Substitutions in an antibody Fv against a Streptomyces cupin

The surface this antibody Fv covers on its target, a cupin from Streptomyces, is formed mainly by two stretches of chain. One runs from a strand into a loop bearing prolines and an arginine. The other, near the C-terminus, has short strands joined by a turn, followed by a loop with more prolines and a tryptophan.

Target sequence: MFRLLRSTGTPSSPTGSRELCAWRGEIPAGTRAPAHTVNREEIFHLLSGELLITLEGTTHRVTAGDTVIINPGATLAVENPATEVAVSWVTTSRGLEATLADGTRVVPPWAN

Starting Fv: VH: EVTLKESGPALVKPTQTLTLTCTFSGFDMKKEPFEAGWIRQPPGKALEWLANIDHNDLKDYNPSLKNRLTISKDTSKNQVVLTMTNMDPVDTATYYCARIKDIGFDVWGQGTMVTVSS VL: DIQMTQSPSSLSASVGDRVTITCLASEDVQFYLAWYQQKPGKAPKLLIYAINNLGSGVPSRFSGSGSGTDYTLTISSLQPEDFATYYCQQTITTSWTFGGGTKVEIK

Binder residues are marked heavy or light, and numbering is sequential along each chain instead of following an antibody scheme. All structures and binding outcomes here come from computational prediction, and none has been measured.

1. Would ordering heavy Asp60Leu give a better predicted binder than the starting design? No, a worse one. Heavy Asp60, in CDR-H2, forms a salt bridge with target Arg32, and with leucine the Fv has no reliable placement on the target. Leucine is similar in size but uncharged, so the loss of the charge pair is the likely cause.

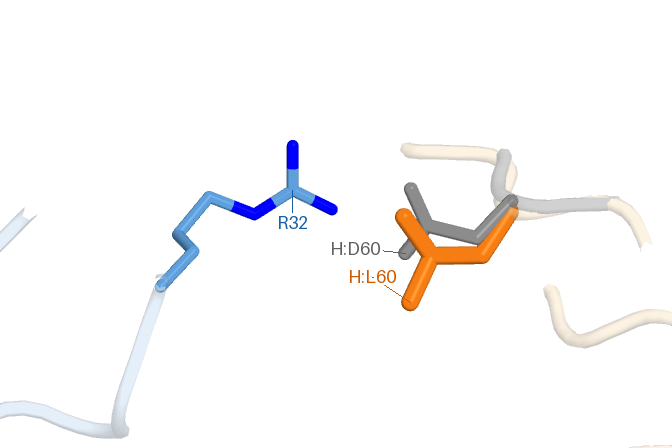
Heavy Asp60Leu is overlaid on the earlier pose beside target Arg32, with the old side chain gray, the new one orange and the target blue. Throughout, dashed lines are the polar contacts of just the one model drawn; the description keeps to bonds found in a majority of the models.

2. Does light Thr93Leu leave binding intact? No, it is predicted to impair it. Light Thr93, in CDR-L3, rests against target Gly30, and the binder residues on either side make backbone hydrogen bonds to the same loop. The variant's binding mode is uncertain, but chains lying this close may leave little room for leucine.

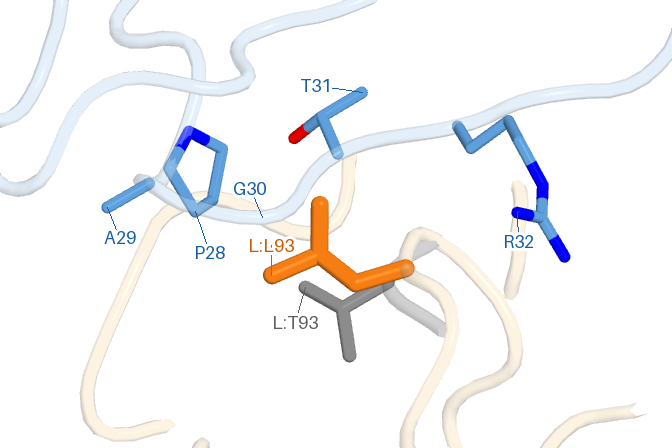
Light Thr93Leu is overlaid on the earlier pose along target Pro28 to Arg32.

3. Is light Ala50Met expected to enhance or reduce affinity? It is expected to reduce it. The methyl group of light Ala50, in CDR-L2, touches target Val106, while the methionine variant yields no trustworthy complex. Both side chains are nonpolar, which suggests that methionine's length is the difficulty.

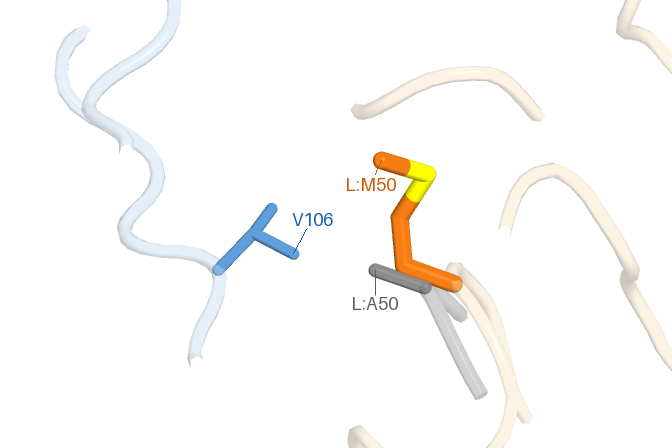
Light Ala50Met is shown with target Val106.

4. Is the light Thr93Val variant a stronger or weaker binder than the running best, still the starting design? Weaker, by prediction. Threonine lies against target Gly30, and where valine would lie is unresolved. Valine has nearly the same shape, with a methyl in place of the hydroxyl, so bulk alone cannot explain both this result and the leucine one. The position seems to prefer a polar group, although no hydrogen bond from the hydroxyl to the target is seen.

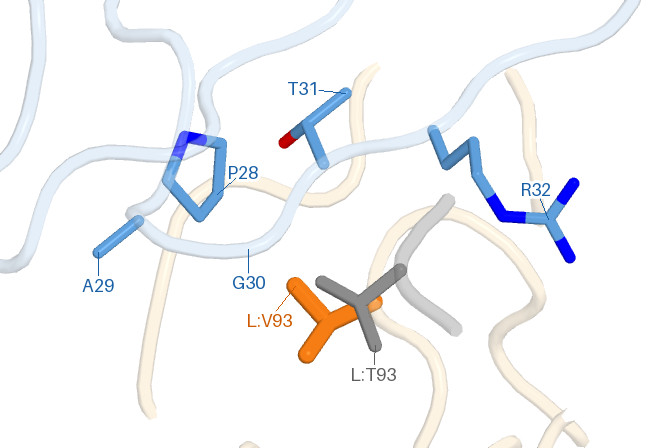
Light Thr93Val is shown beside the target loop from Pro28 to Arg32.

5. At a best estimate, does heavy Asp102Ser strengthen, weaken or preserve binding? It strengthens it greatly, by the computed estimate. Heavy Asp102, in CDR-H3, touches target Leu100 but holds its negative charge close to the target's own Asp102. Serine makes a backbone hydrogen bond with that target aspartate, and both hydrogen-bonds to and sits against target Thr104. Trading repulsion for hydrogen bonds probably explains the gain, and the variant becomes the running best.

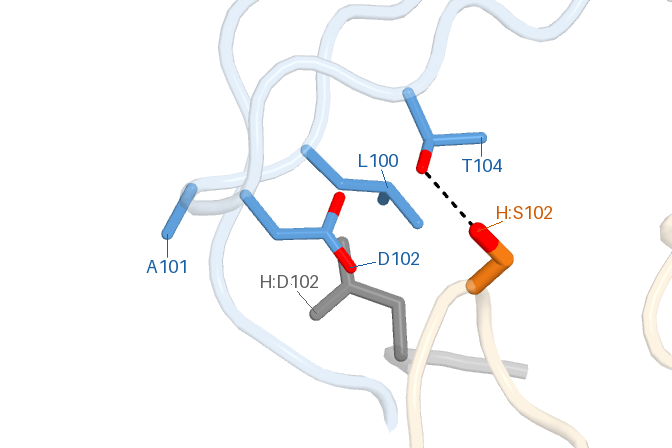
Heavy Asp102Ser is shown with target Leu100, Ala101, Asp102 and Thr104.

6. Is predicted binding better after light Ala50Val, or not? Not better; it is about unchanged. Valine meets target Val106 just as alanine does and gains no other partner. Taken with methionine, this suggests room for a compact side chain but no reward for added bulk. Alanine stays.

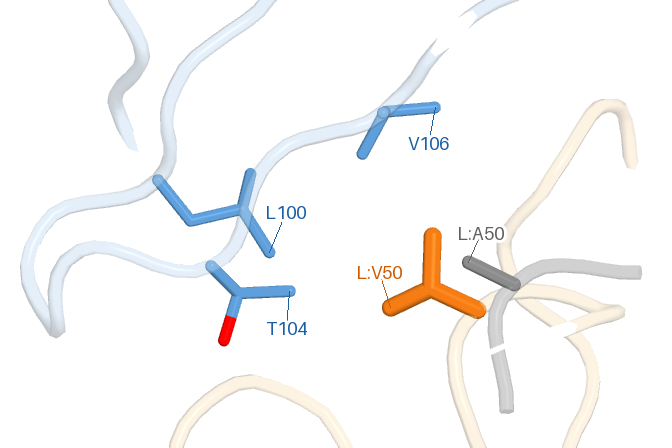
Light Ala50Val is shown with target Leu100, Thr104 and Val106.

7. Would light Tyr32Asn give a better binder than the running best? No, it is predicted to give a far worse one. Light Tyr32, in CDR-L1, lies against target Ala33 and Pro34, and with asparagine no dependable arrangement of the complex emerges. Aromatic rings pair well with proline, and a short polar amide probably cannot replace that broad surface.

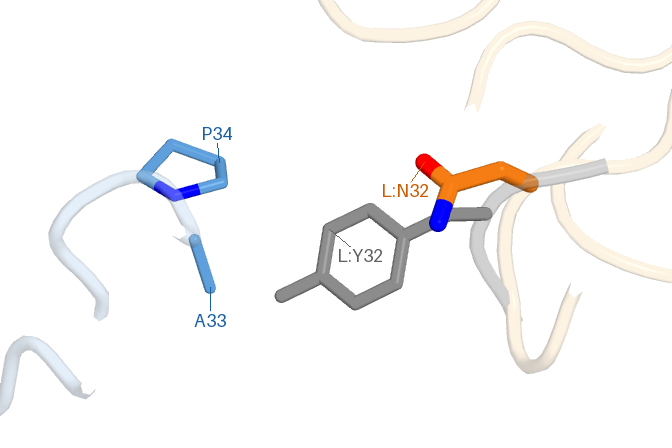
Light Tyr32Asn is shown with target Ala33 and Pro34.

8. Does heavy Ser102Leu leave binding intact? No, it severely impairs modelled binding. Serine hydrogen-bonds with target Asp102 and Thr104, whereas the leucine variant cannot be placed with any certainty. Leucine is also uncharged, so removing the original charge appears insufficient: this polar turn seems to suit a small side chain with a hydroxyl.

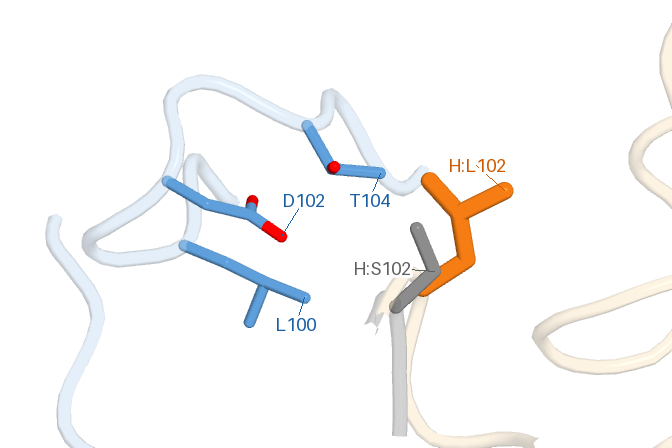
Heavy Ser102Leu is shown with target Leu100, Asp102 and Thr104.

9. Is light Phe31Arg expected to raise or lower affinity? It is expected to lower it sharply. Light Phe31, in CDR-L1, contacts target Val106 and Trp110, and the arginine variant has no well-defined position on the target. A long, charged side chain is presumably costly to bury against this hydrophobic patch.

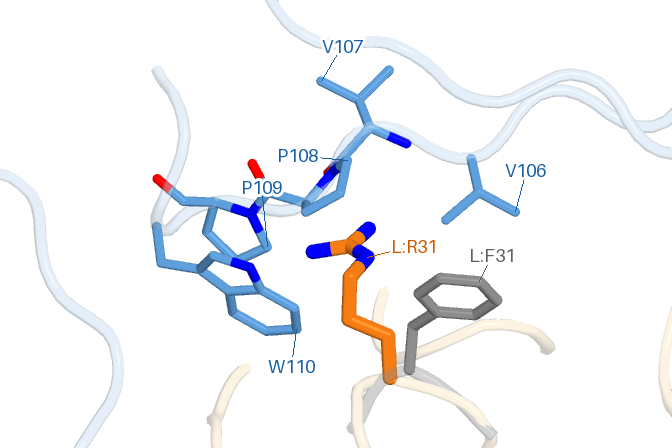
Light Phe31Arg is overlaid on the earlier pose along target Val106 to Trp110.

10. Is the heavy Lys101Asn variant a stronger or weaker binder than the running best? Much weaker, in the prediction. Heavy Lys101, in CDR-H3, leans on target Asp102, and the asparagine complex is too uncertain to read. Lysine's reach and its positive charge near an acidic residue may both help, though no salt bridge is seen and this trial cannot separate the two.

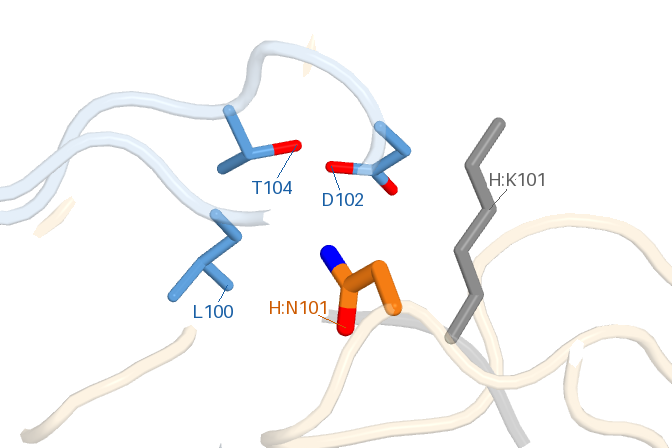
Heavy Lys101Asn is shown with target Leu100, Asp102 and Thr104.

11. Is light Phe31Tyr estimated to strengthen, weaken or preserve binding? It weakens it, by this prediction. Tyrosine keeps the contacts with target Val106 and Trp110 and adds Pro108, so the contacts do not account for the decline. One possibility is that its hydroxyl is poorly accommodated on a nonpolar surface.

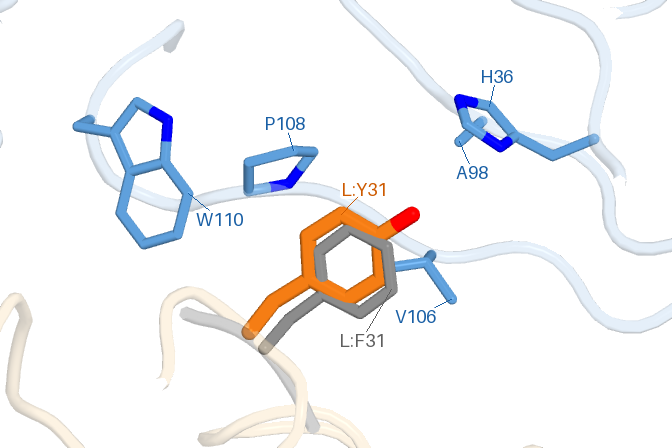
Light Phe31Tyr is shown with target His36, Ala98, Val106, Pro108 and Trp110.

12. Is binding better after light Phe31Val, or not? Better, yes, as computed. Valine retains target Val106 and Trp110 and also reaches Pro108, while neighbouring light Gln30 comes against target Trp110. Tyrosine touches the same target residues and fares worse, so the benefit more plausibly lies in the fit of a compact, wholly nonpolar side chain. The substitution joins heavy Ser102 in the running best.

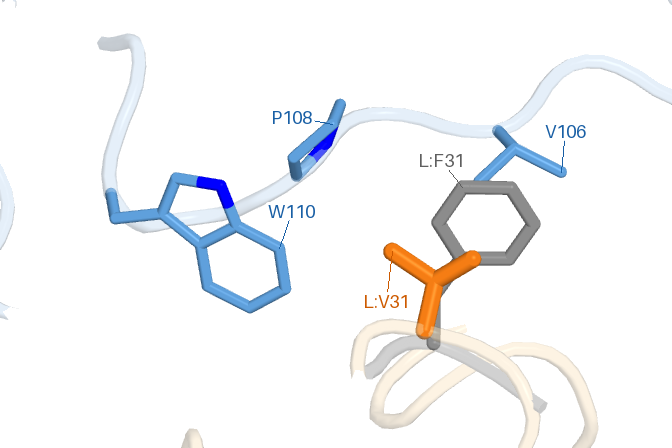
Light Phe31Val is shown with target Val106, Pro108 and Trp110.

13. Would ordering heavy Leu58Lys give a better binder than the running best? No, a roughly equivalent one is predicted. Heavy Leu58, in CDR-H2, lies alongside target Arg32. Lysine keeps that contact but brings a like charge close, and light Gln30 loses touch with target Trp110. Lysine's hydrocarbon stem may stand in for leucine, with heavy Asp60 perhaps softening the repulsion. Leucine is retained.

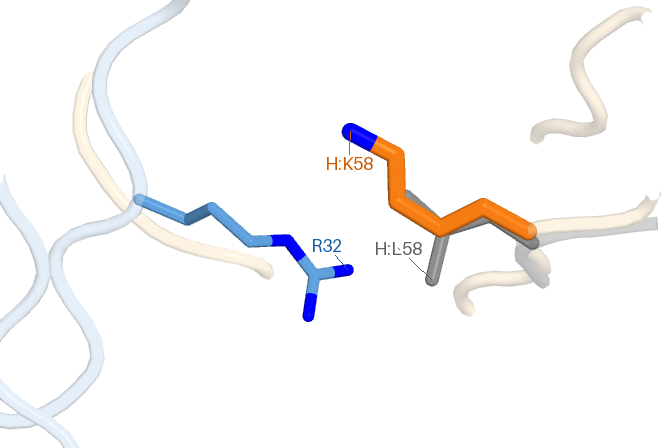
Heavy Leu58Lys is shown with target Arg32.

14. With light Val31 now in place, does heavy Ser102Leu leave binding intact? No, predicted binding is impaired. Leucine rests on target Thr104, but serine's hydrogen bonds with target Asp102 and Thr104 are gone, as is the contact between light Gln30 and target Trp110. The setback is smaller than in trial 8, yet it again suggests that nonpolar contact cannot replace those bonds.

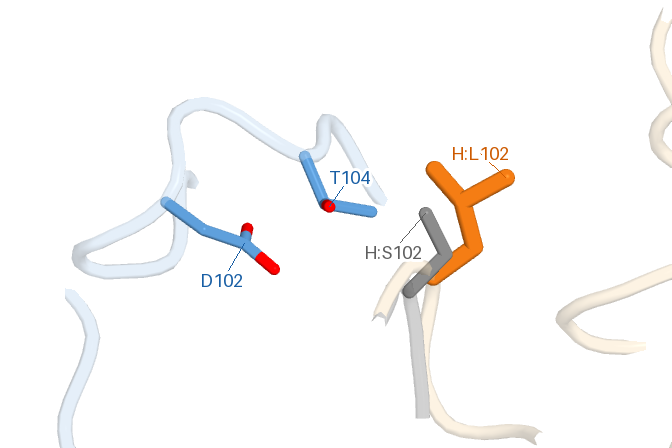
Heavy Ser102Leu is shown with target Asp102 and Thr104.

15. Is light Asp28Glu expected to enhance or reduce affinity? It is expected to enhance it. In the running best, light Asp28 of CDR-L1 simply touches target Glu26. Glutamate keeps that contact and hydrogen-bonds to the Glu26 backbone, while light Gln30 gives up its own bond to that backbone. The extra methylene may offer a better reach, enough to outweigh bringing two negative charges close, though the contacts alone do not settle this. The substitution is carried forward.

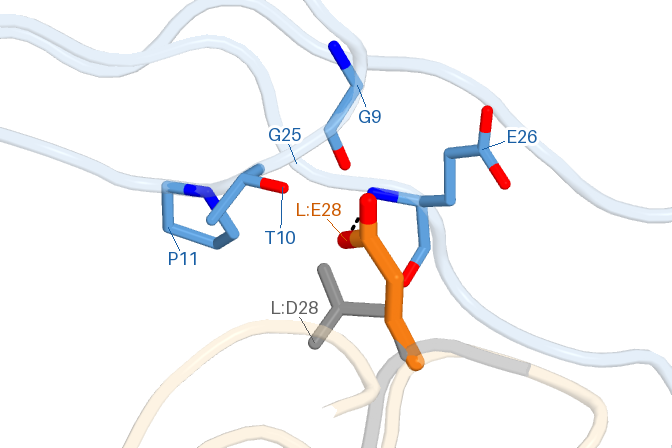
Light Asp28Glu is shown with target Gly9, Thr10, Pro11, Gly25 and Glu26.

The best design overall carries heavy Asp102Ser, light Phe31Val and light Asp28Glu. It is predicted to bind far better than the starting design, and its interface is modelled with confidence.

Final Fv: VH: EVTLKESGPALVKPTQTLTLTCTFSGFDMKKEPFEAGWIRQPPGKALEWLANIDHNDLKDYNPSLKNRLTISKDTSKNQVVLTMTNMDPVDTATYYCARIKSIGFDVWGQGTMVTVSS VL: DIQMTQSPSSLSASVGDRVTITCLASEEVQVYLAWYQQKPGKAPKLLIYAINNLGSGVPSRFSGSGSGTDYTLTISSLQPEDFATYYCQQTITTSWTFGGGTKVEIK

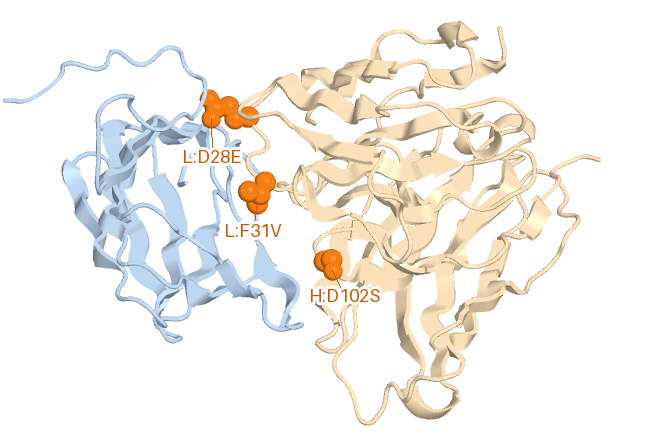
The whole final complex is shown with the target pale blue, the binder pale orange and the side chains that differ from the start as orange spheres.

Along the target's Glu26 to Pro34 stretch, the predictions favor glutamate over aspartate at light 28, the ring of light Tyr32 against target Ala33 and Pro34, and an acid at heavy 60 to pair with target Arg32. Light Ile92 and Thr94 hold the target loop through backbone hydrogen bonds, and between them threonine is preferred to valine or leucine. Heavy 58 accepts either leucine or lysine.

At the target's Asp102 turn, the predictions favor lysine at heavy 101 and a small, neutral hydrogen-bonding residue, serine, at heavy 102. The hydrophobic patch from target Val106 to Trp110 is best served by compact nonpolar side chains: valine at light 31, and alanine or valine at light 50. The choices to avoid, by these predictions, are aspartate or leucine at heavy 102, arginine or tyrosine at light 31, methionine at light 50, leucine at heavy 60, and asparagine in place of light Tyr32 or heavy Lys101.